Biochemist: The target is a type II toxin-antitoxin system RelE/ParE family toxin from Hyphomicrobiales.

Target sequence: MTLKLKVRTSAQNDLLEIWRFVAVNDADAADRLLDRIDKVFAMLADHALAGRARPELGAGVRSFPTGSYIVFYRYDDGGTIDVVRVLSGFLDFGDDDFL

Starting minibinder: MSRKEIVEQVVKIAAKYIENGEYDKLYEFAVDVGEENEELFALVIALAAMIDGDKEAAEKHLNEFLELFDRRNQ

The two are predicted to dock like this:
């Protein structure tokens, strides 16, 4: 059963910044990257436990890497996938990134 | 190539990424095979969960693979 998926404003802003960053050199590559990330969102909606549990970042937080980026989402027994952030794998991040 | 042979090859490729410690590539491989066959996504993710020591996730995703694989055979 496909879960309800929500993409928070913070994650929408992350995706825009990723697109802008990649598109400087190759707009088609930026488009393909966002298409890939959307496919990851769809797979997570069907497979909510696919991401690695990250309890140190907050209750129900999971991460799923794709390319140079990591999708951070929250899943609880409420049946919703809540995409919180999409961040570069080279960044240090903590609890504040997920508030 | 039969569906069983495809599964065997997917497991061999995933095992190689695991042996080499290339876990980001393992997740990318899961997405790649999953674009064609959702059950193969579940299989690779089950293997990844097993390595992480997440037995609950591993069992859940392995069961998802088996259910989807059986459904596609019908």
């Amino acid at each position: 059963m496909t879960l309800k998926l929500k993409v928070r404003t913070s994650a929408q802003n992350d995706l825009l910044e990723i697109w802008r960053f990649v598109a400087v050199n190759d707009a088609d590559a930026a488009d393909r990257l966002l298409d890939r990330i959307d496919k990851v969102f769809a797979m997570l909606a069907d497979h909510a436990l696919a991401g690695r549990a990250r309890p140190e970042l907050g209750a129900g937080v999971r991460s799923f890497p794709t390319g140079s980026y990591i999708v951070f989402y929250r899943y609880d027994d409420g049946g919703t996938i809540d995409v919180v952030r999409v961040l570069s794998g080279f960044l240090d991040f903590g609890d504040d990134d997920f508030l | 190539m039969s569906r069983k042979e495809i599964v065997e090859q997917v497991v061999k490729i995933a095992a190689k990424y695991i042996e080499n410690g290339e876990y980001d590539k393992l997740y990318e491989f899961a997405v790649d095979v999953g674009e064609e066959n959702e059950e193969l996504f579940a299989l690779v993710i089950a293997l990844a969960a097993m390595i992480d020591g997440d037995k609950e996730a591993a069992e859940k995703h392995l069961n998802e693979f088996l259910e989807l694989f059986d459904r596609r055979n019908q």

Structural biologist: Every structure and binding outcome here comes from computation, with no experimental measurement behind it.

Biochemist: Does predicted binding rise after changing the binder's Tyr27 to Phe?

Structural biologist: No, it stays flat. Tyr27, in helix 2, rests against the target's Phe64 and Pro65. Phe keeps both contacts and adds one with Arg52, so the hydroxyl seems dispensable. The starting design remains our template, the best so far.

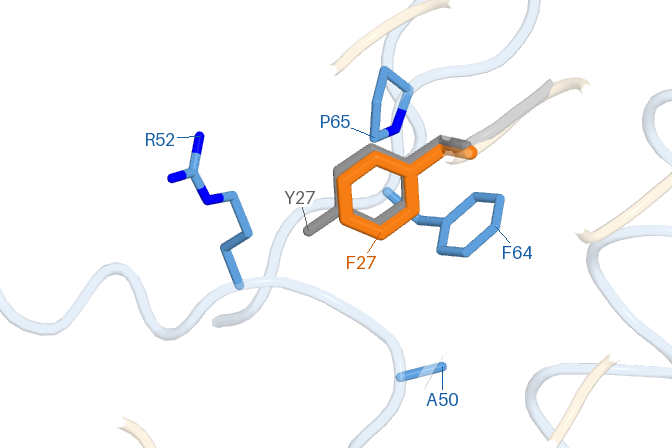
Tyr27 to Phe near the target's Arg52, Phe64 and Pro65, with the old side chain gray, the new one orange and target residues blue. Only one of the repeated predictions is pictured each time, with dashes for its possible hydrogen bonds; the discussion ignores those that don't recur across predictions.

Biochemist: What's the binding outcome of Asp32 to Ser?

Structural biologist: A predicted reduction. Asp32, in helix 2, forms a salt bridge with the target's Arg36, whereas neutral Ser makes no lasting contact. The binder's Glu28 also loses its bonds to Arg36 and Thr66, so the substitution may loosen a whole polar network.

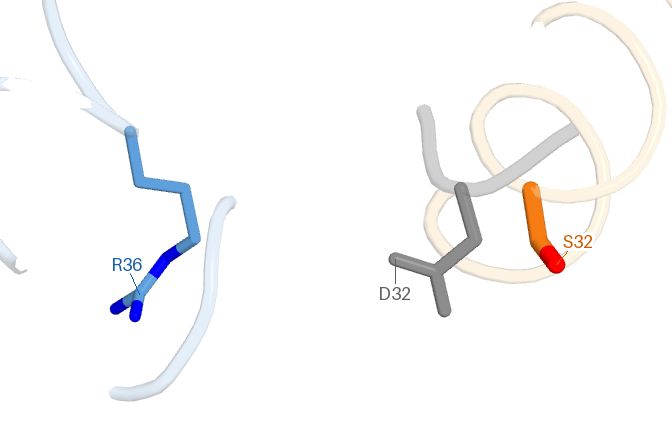
Asp32 to Ser beside the target's Arg36.

Biochemist: Could Glu64 to Lys boost the binder's affinity?

Structural biologist: Yes, the prediction is that it does. Glu64, in helix 4, hydrogen-bonds to the target's His47, while Lys lies against that residue instead. The binder's Asp24 gains contact with the target's Pro65, though its Glu28 and His61 each lose a hydrogen bond. Those contacts don't clearly explain the gain; perhaps a positive charge is better suited near the target's Asp46. This variant becomes the template.

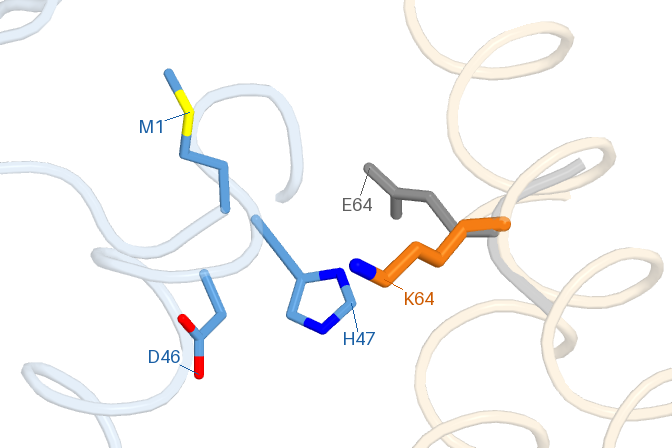
Glu64 to Lys near the target's Met1, Asp46 and His47.

Biochemist: How does a variant with Tyr27 to Phe and Glu35 to Phe stack up against the template?

Structural biologist: Far behind it in predicted binding, with no reliable bound arrangement. Glu35, in helix 2, forms salt bridges with the target's Arg36 and Lys39, which an aromatic ring cannot replace. Since Phe27 alone was tolerated earlier, I suspect position 35.

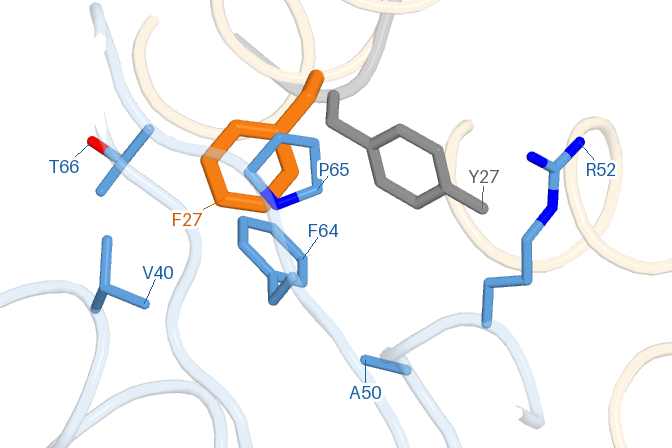
Tyr27 to Phe near the target's Arg52, Phe64 and Pro65, with the variant laid onto the earlier design's pose.

Biochemist: What verdict would you give Tyr27 to Glu?

Structural biologist: Very unfavourable; predicted binding drops sharply, and the complex can't be placed with confidence. The ring that covered the target's Phe64 and Pro65 gives way to a carboxylate, probably a poor partner for that nonpolar surface.

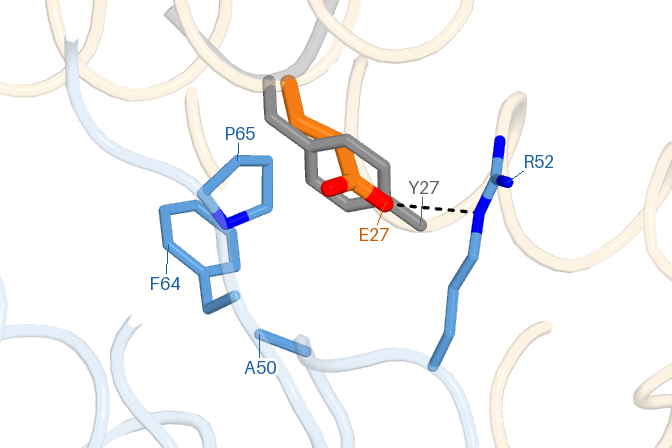
Tyr27 to Glu near the target's Arg52, Phe64 and Pro65.

Biochemist: Does binding rise after Glu28 to Asn?

Structural biologist: No, it is predicted to stay flat. Glu28, in helix 2, has a salt bridge to the target's Arg36, hydrogen bonds to Thr66 and the Gly67 backbone, and packing against Thr66. Asn keeps only the Gly67 bond but adds a backbone hydrogen bond to Arg36, which may offset the losses.

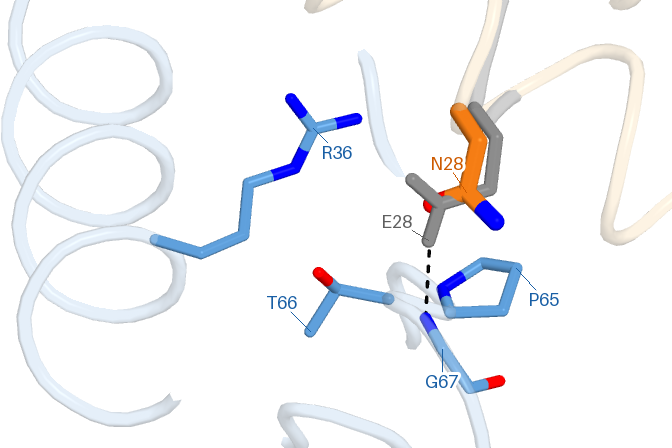
Glu28 to Asn beside the target's Arg36, Thr66 and Gly67.

Biochemist: What's the outcome of Gly34 to Phe?

Structural biologist: A reduction in modelled binding. Gly34, in helix 2, only grazes the target's Met43. Phe makes fuller contact, but the binder's Val31 loses Met43, and its Phe41 loses the target's Ala50 and Phe64. The added bulk seems to displace better packing.

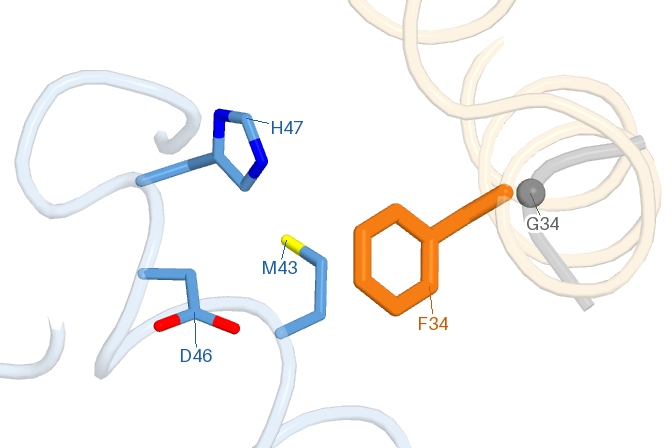
Gly34 to Phe near the target's Met43, Asp46 and His47.

Biochemist: Could Ile45 to Met together with Ala57 to Met boost affinity?

Structural biologist: No, predicted affinity falls steeply, and no dependable complex emerges. Ile45, in helix 3, meets the target's Ala50 and Phe64, while Ala57, in helix 4, meets Leu49. Longer side chains may crowd this patch, but either substitution could be responsible.

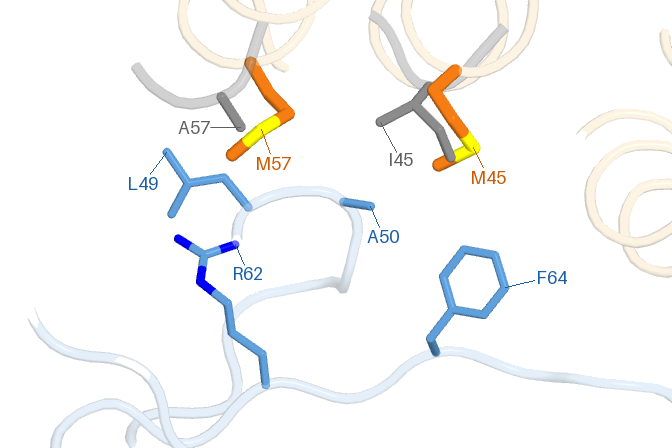
Ile45 to Met and Ala57 to Met near the target's Leu49, Ala50, Arg62 and Phe64.

Biochemist: How does Phe41 to Gly compare with the template?

Structural biologist: It is predicted to be far behind, without a convincing binding mode. From helix 3, Phe41 reaches the target's Met43, His47, Ala50 and Phe64. Gly presumably leaves a cavity among them, and its flexibility may also weaken the helix.

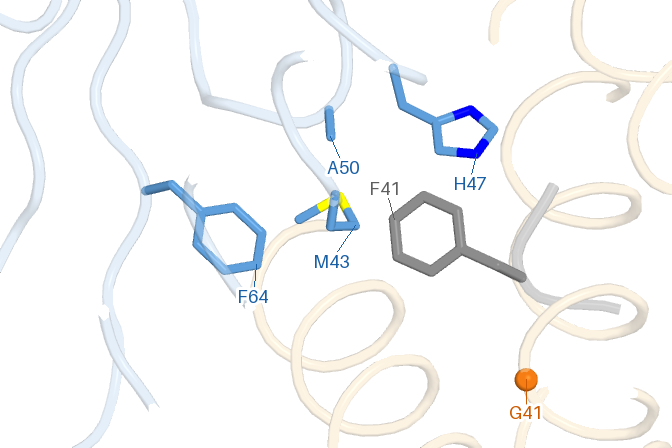
Phe41 to Gly among the target's Met43, His47, Ala50 and Phe64.

Biochemist: What's your verdict on Val31 to Ile?

Structural biologist: Unfavourable; computed binding goes down. Val31, in helix 2, nestles against the target's Arg36, Met43 and Phe64. Ile keeps these and adds Val40, so the contacts alone don't account for the drop. The site may be too snug for another carbon.

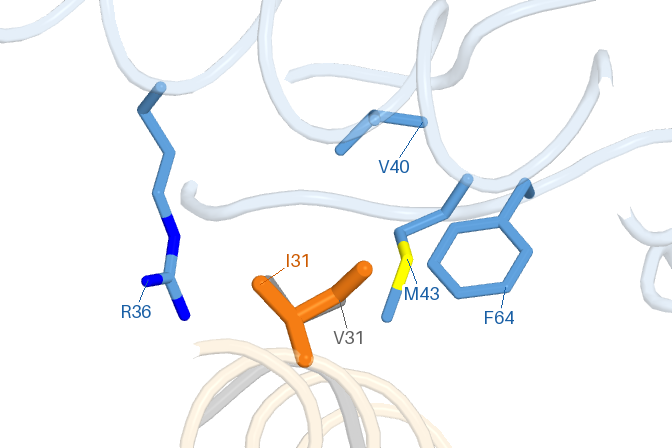
Val31 to Ile among the target's Arg36, Val40, Met43 and Phe64.

Biochemist: Does binding rise after Glu35 to Leu?

Structural biologist: No, it falls a long way in the prediction, and the binder's placement becomes uncertain. Leu cannot form the salt bridges with the target's Arg36 and Lys39. This time position 35 changes alone, supporting the idea that this basic patch needs an acidic partner.

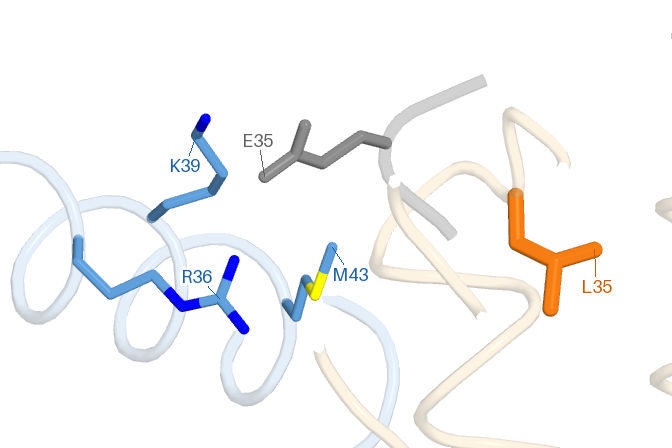
Glu35 to Leu near the target's Arg36, Lys39 and Met43, with the variant laid onto the earlier design's pose.

Biochemist: What's the outcome of Tyr27 to Phe alone, now that the template carries Lys64?

Structural biologist: No meaningful shift in predicted binding. Phe again keeps the target's Phe64 and Pro65 and adds Arg52, while the binder's Glu28 regains its backbone hydrogen bond to Arg36. Either ring appears to serve, and Tyr stays.

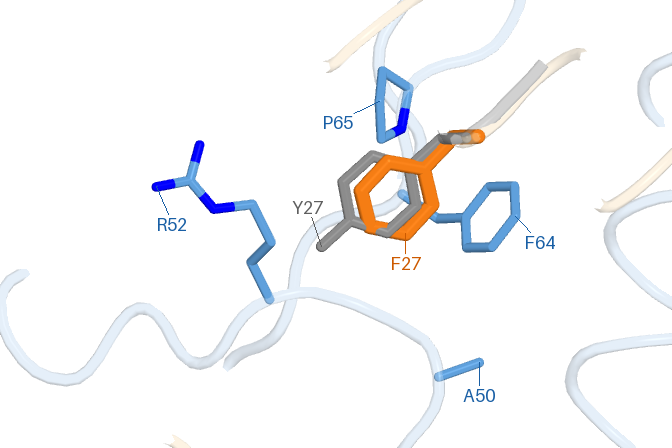
Tyr27 to Phe beside the target's Ala50, Arg52, Phe64 and Pro65.

Biochemist: Could Glu28 to Asp boost affinity?

Structural biologist: Yes, it is expected to. Asp retains the salt bridge to the target's Arg36, the packing against Thr66 and the bond to the Gly67 backbone. It trades the Thr66 hydrogen bond for a backbone one to Arg36. Asn made that same bond without a gain, so the advantage plausibly comes from combining a short side chain with a negative charge. Asp28 joins Lys64 in the template.

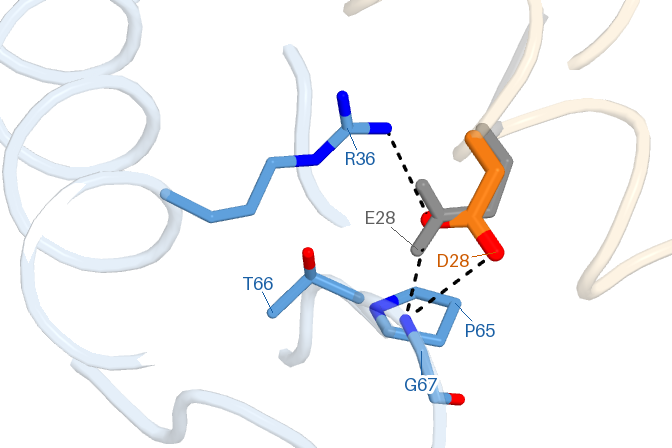
Glu28 to Asp beside the target's Arg36, Thr66 and Gly67.

Biochemist: How does Asp54 to Ala stack up against that template?

Structural biologist: Far behind it in modelled binding, with no trustworthy docked position. Asp54, in the loop between helices 3 and 4, forms a salt bridge with Arg62 on a target strand. Ala removes that charge pair and might also unsettle the loop.

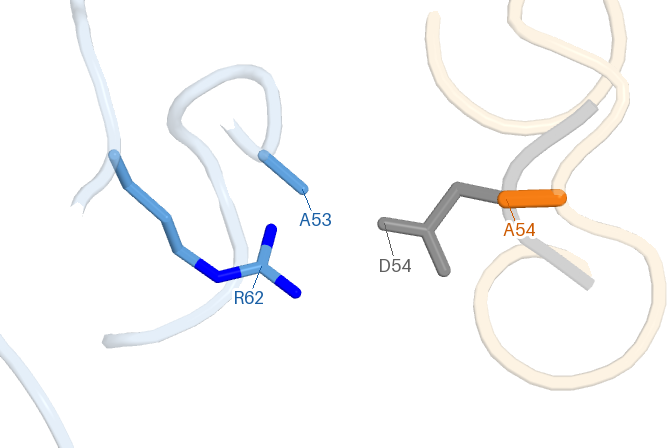
Asp54 to Ala near the target's Ala53 and Arg62, with the variant laid onto the earlier design's pose.

Biochemist: What verdict would you give Ala42 to Pro with Ala46 to Thr?

Structural biologist: Favourable; predicted binding goes up. Both sit in helix 3. Ala42 only brushes the target's His47, whereas Pro packs against it; position 46 has no persistent target contact either way. The binder's Asp52 gains a salt bridge to the target's Arg52, while its Glu35 loses the one to Arg36. The binder's Glu38 gives up a hydrogen bond to His47 but also escapes the like charge of the target's Asp46.

Proline can bend a helix, so a small repositioning may be involved, but neither substitution can be credited separately. Both enter the template.

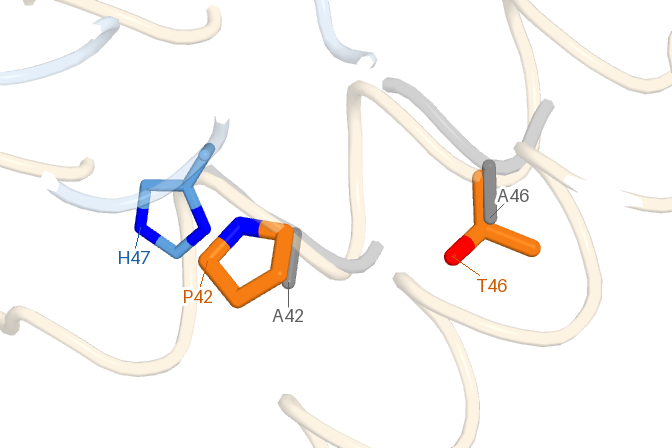
Ala42 to Pro and Ala46 to Thr, shown with the target's His47.

Biochemist: Does binding rise after Glu38 to Pro with Leu43 to Val?

Structural biologist: No, the prediction stays flat. Neither helix 3 position holds a steady target contact before or after, which may explain the tolerance. The binder's His61 shifts from the target's His47 to Ala50 and hydrogen-bonds to the Leu49 backbone, apparently an even trade. The template is unchanged.

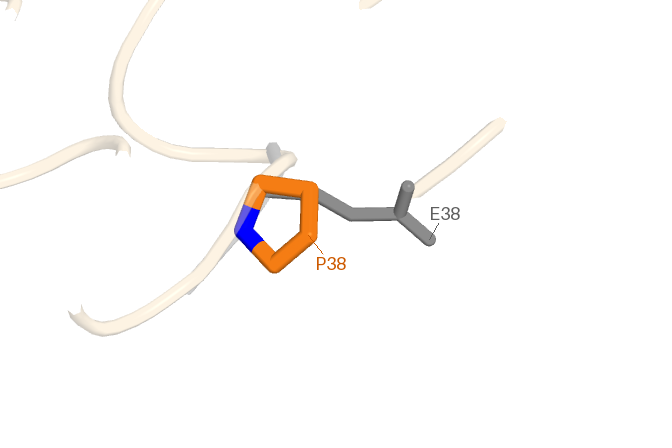
Glu38 to Pro, with no target residue close enough to be drawn.

Biochemist: What's the outcome of Asp32 to Ser with Ile45 to Val?

Structural biologist: A large predicted reduction, leaving the bound geometry in doubt. Ser forfeits the salt bridge to the target's Arg36, and Val shortens the side chain that meets Ala50. Ser32 was already harmful in the starting design, but Val45 never appears alone, so its share is unknown.

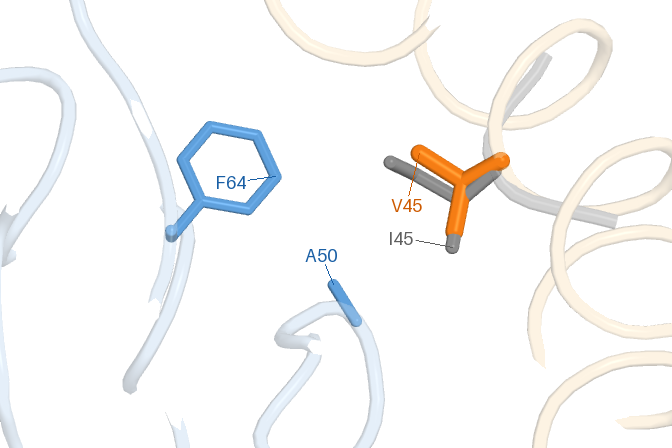
Ile45 to Val near the target's Ala50 and Phe64.

Biochemist: Could Phe41 to Met with Ala57 to Val boost affinity?

Structural biologist: No, expected affinity drops heavily, and the model finds no credible way to seat the binder. Flexible Met may fill the space among the target's Met43, His47, Ala50 and Phe64 less well than a flat ring. Branched Val may fit poorly where Ala57 just skims Leu49. Their effects can't be separated.

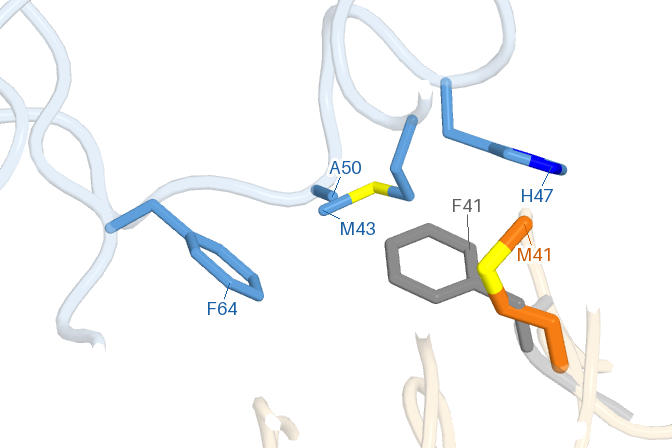
Phe41 to Met among the target's Met43, His47, Ala50 and Phe64.

Biochemist: Which design comes out best overall?

Structural biologist: The one carrying Glu28 to Asp, Ala42 to Pro, Ala46 to Thr and Glu64 to Lys. Its predicted binding is far better than the starting design's, and its interface is modelled with confidence.

Final sequence: MSRKEIVEQVVKIAAKYIENGEYDKLYDFAVDVGEENEELFPLVITLAAMIDGDKEAAEKHLNKFLELFDRRNQ

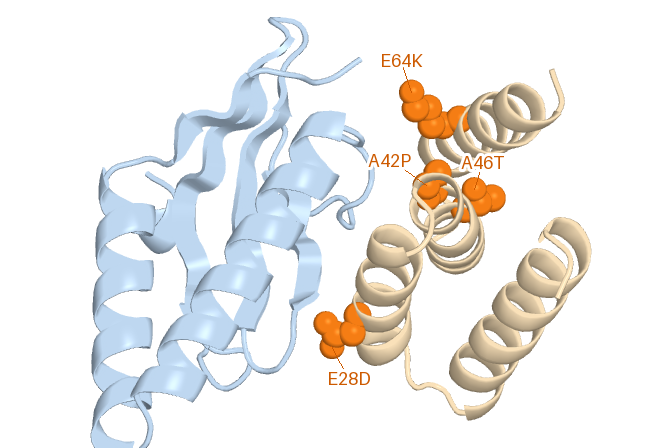
The whole final complex, with the target pale blue, the binder pale orange and side chains that differ from the start as orange spheres.

Biochemist: So what does this target want from a binder?

Structural biologist: The predictions favor a closely fitted nonpolar centre bordered by acids. On the binder, that centre is Phe41, Val31, Ile45 and an aromatic ring at 27, together covering the target's Met43, Ala50, Phe64 and Pro65. Around it, the binder's Asp28 and Asp32 pair with the target's Arg36, Glu35 with Lys39, Asp52 with Arg52, and Asp54 with Arg62. Beside the target's His47, they favor Lys over Glu at binder position 64, and Pro42 in combination with Thr46.

They argue against removing the acids at binder positions 32, 35 or 54, replacing the ring at 27 with an acid, stripping out the ring at 41, or adding bulk at 31 or 34. Larger residues at 57 also look risky, though they appear only alongside other substitutions. An extra contact is no guarantee of better predicted binding, especially when it costs the packing already in place.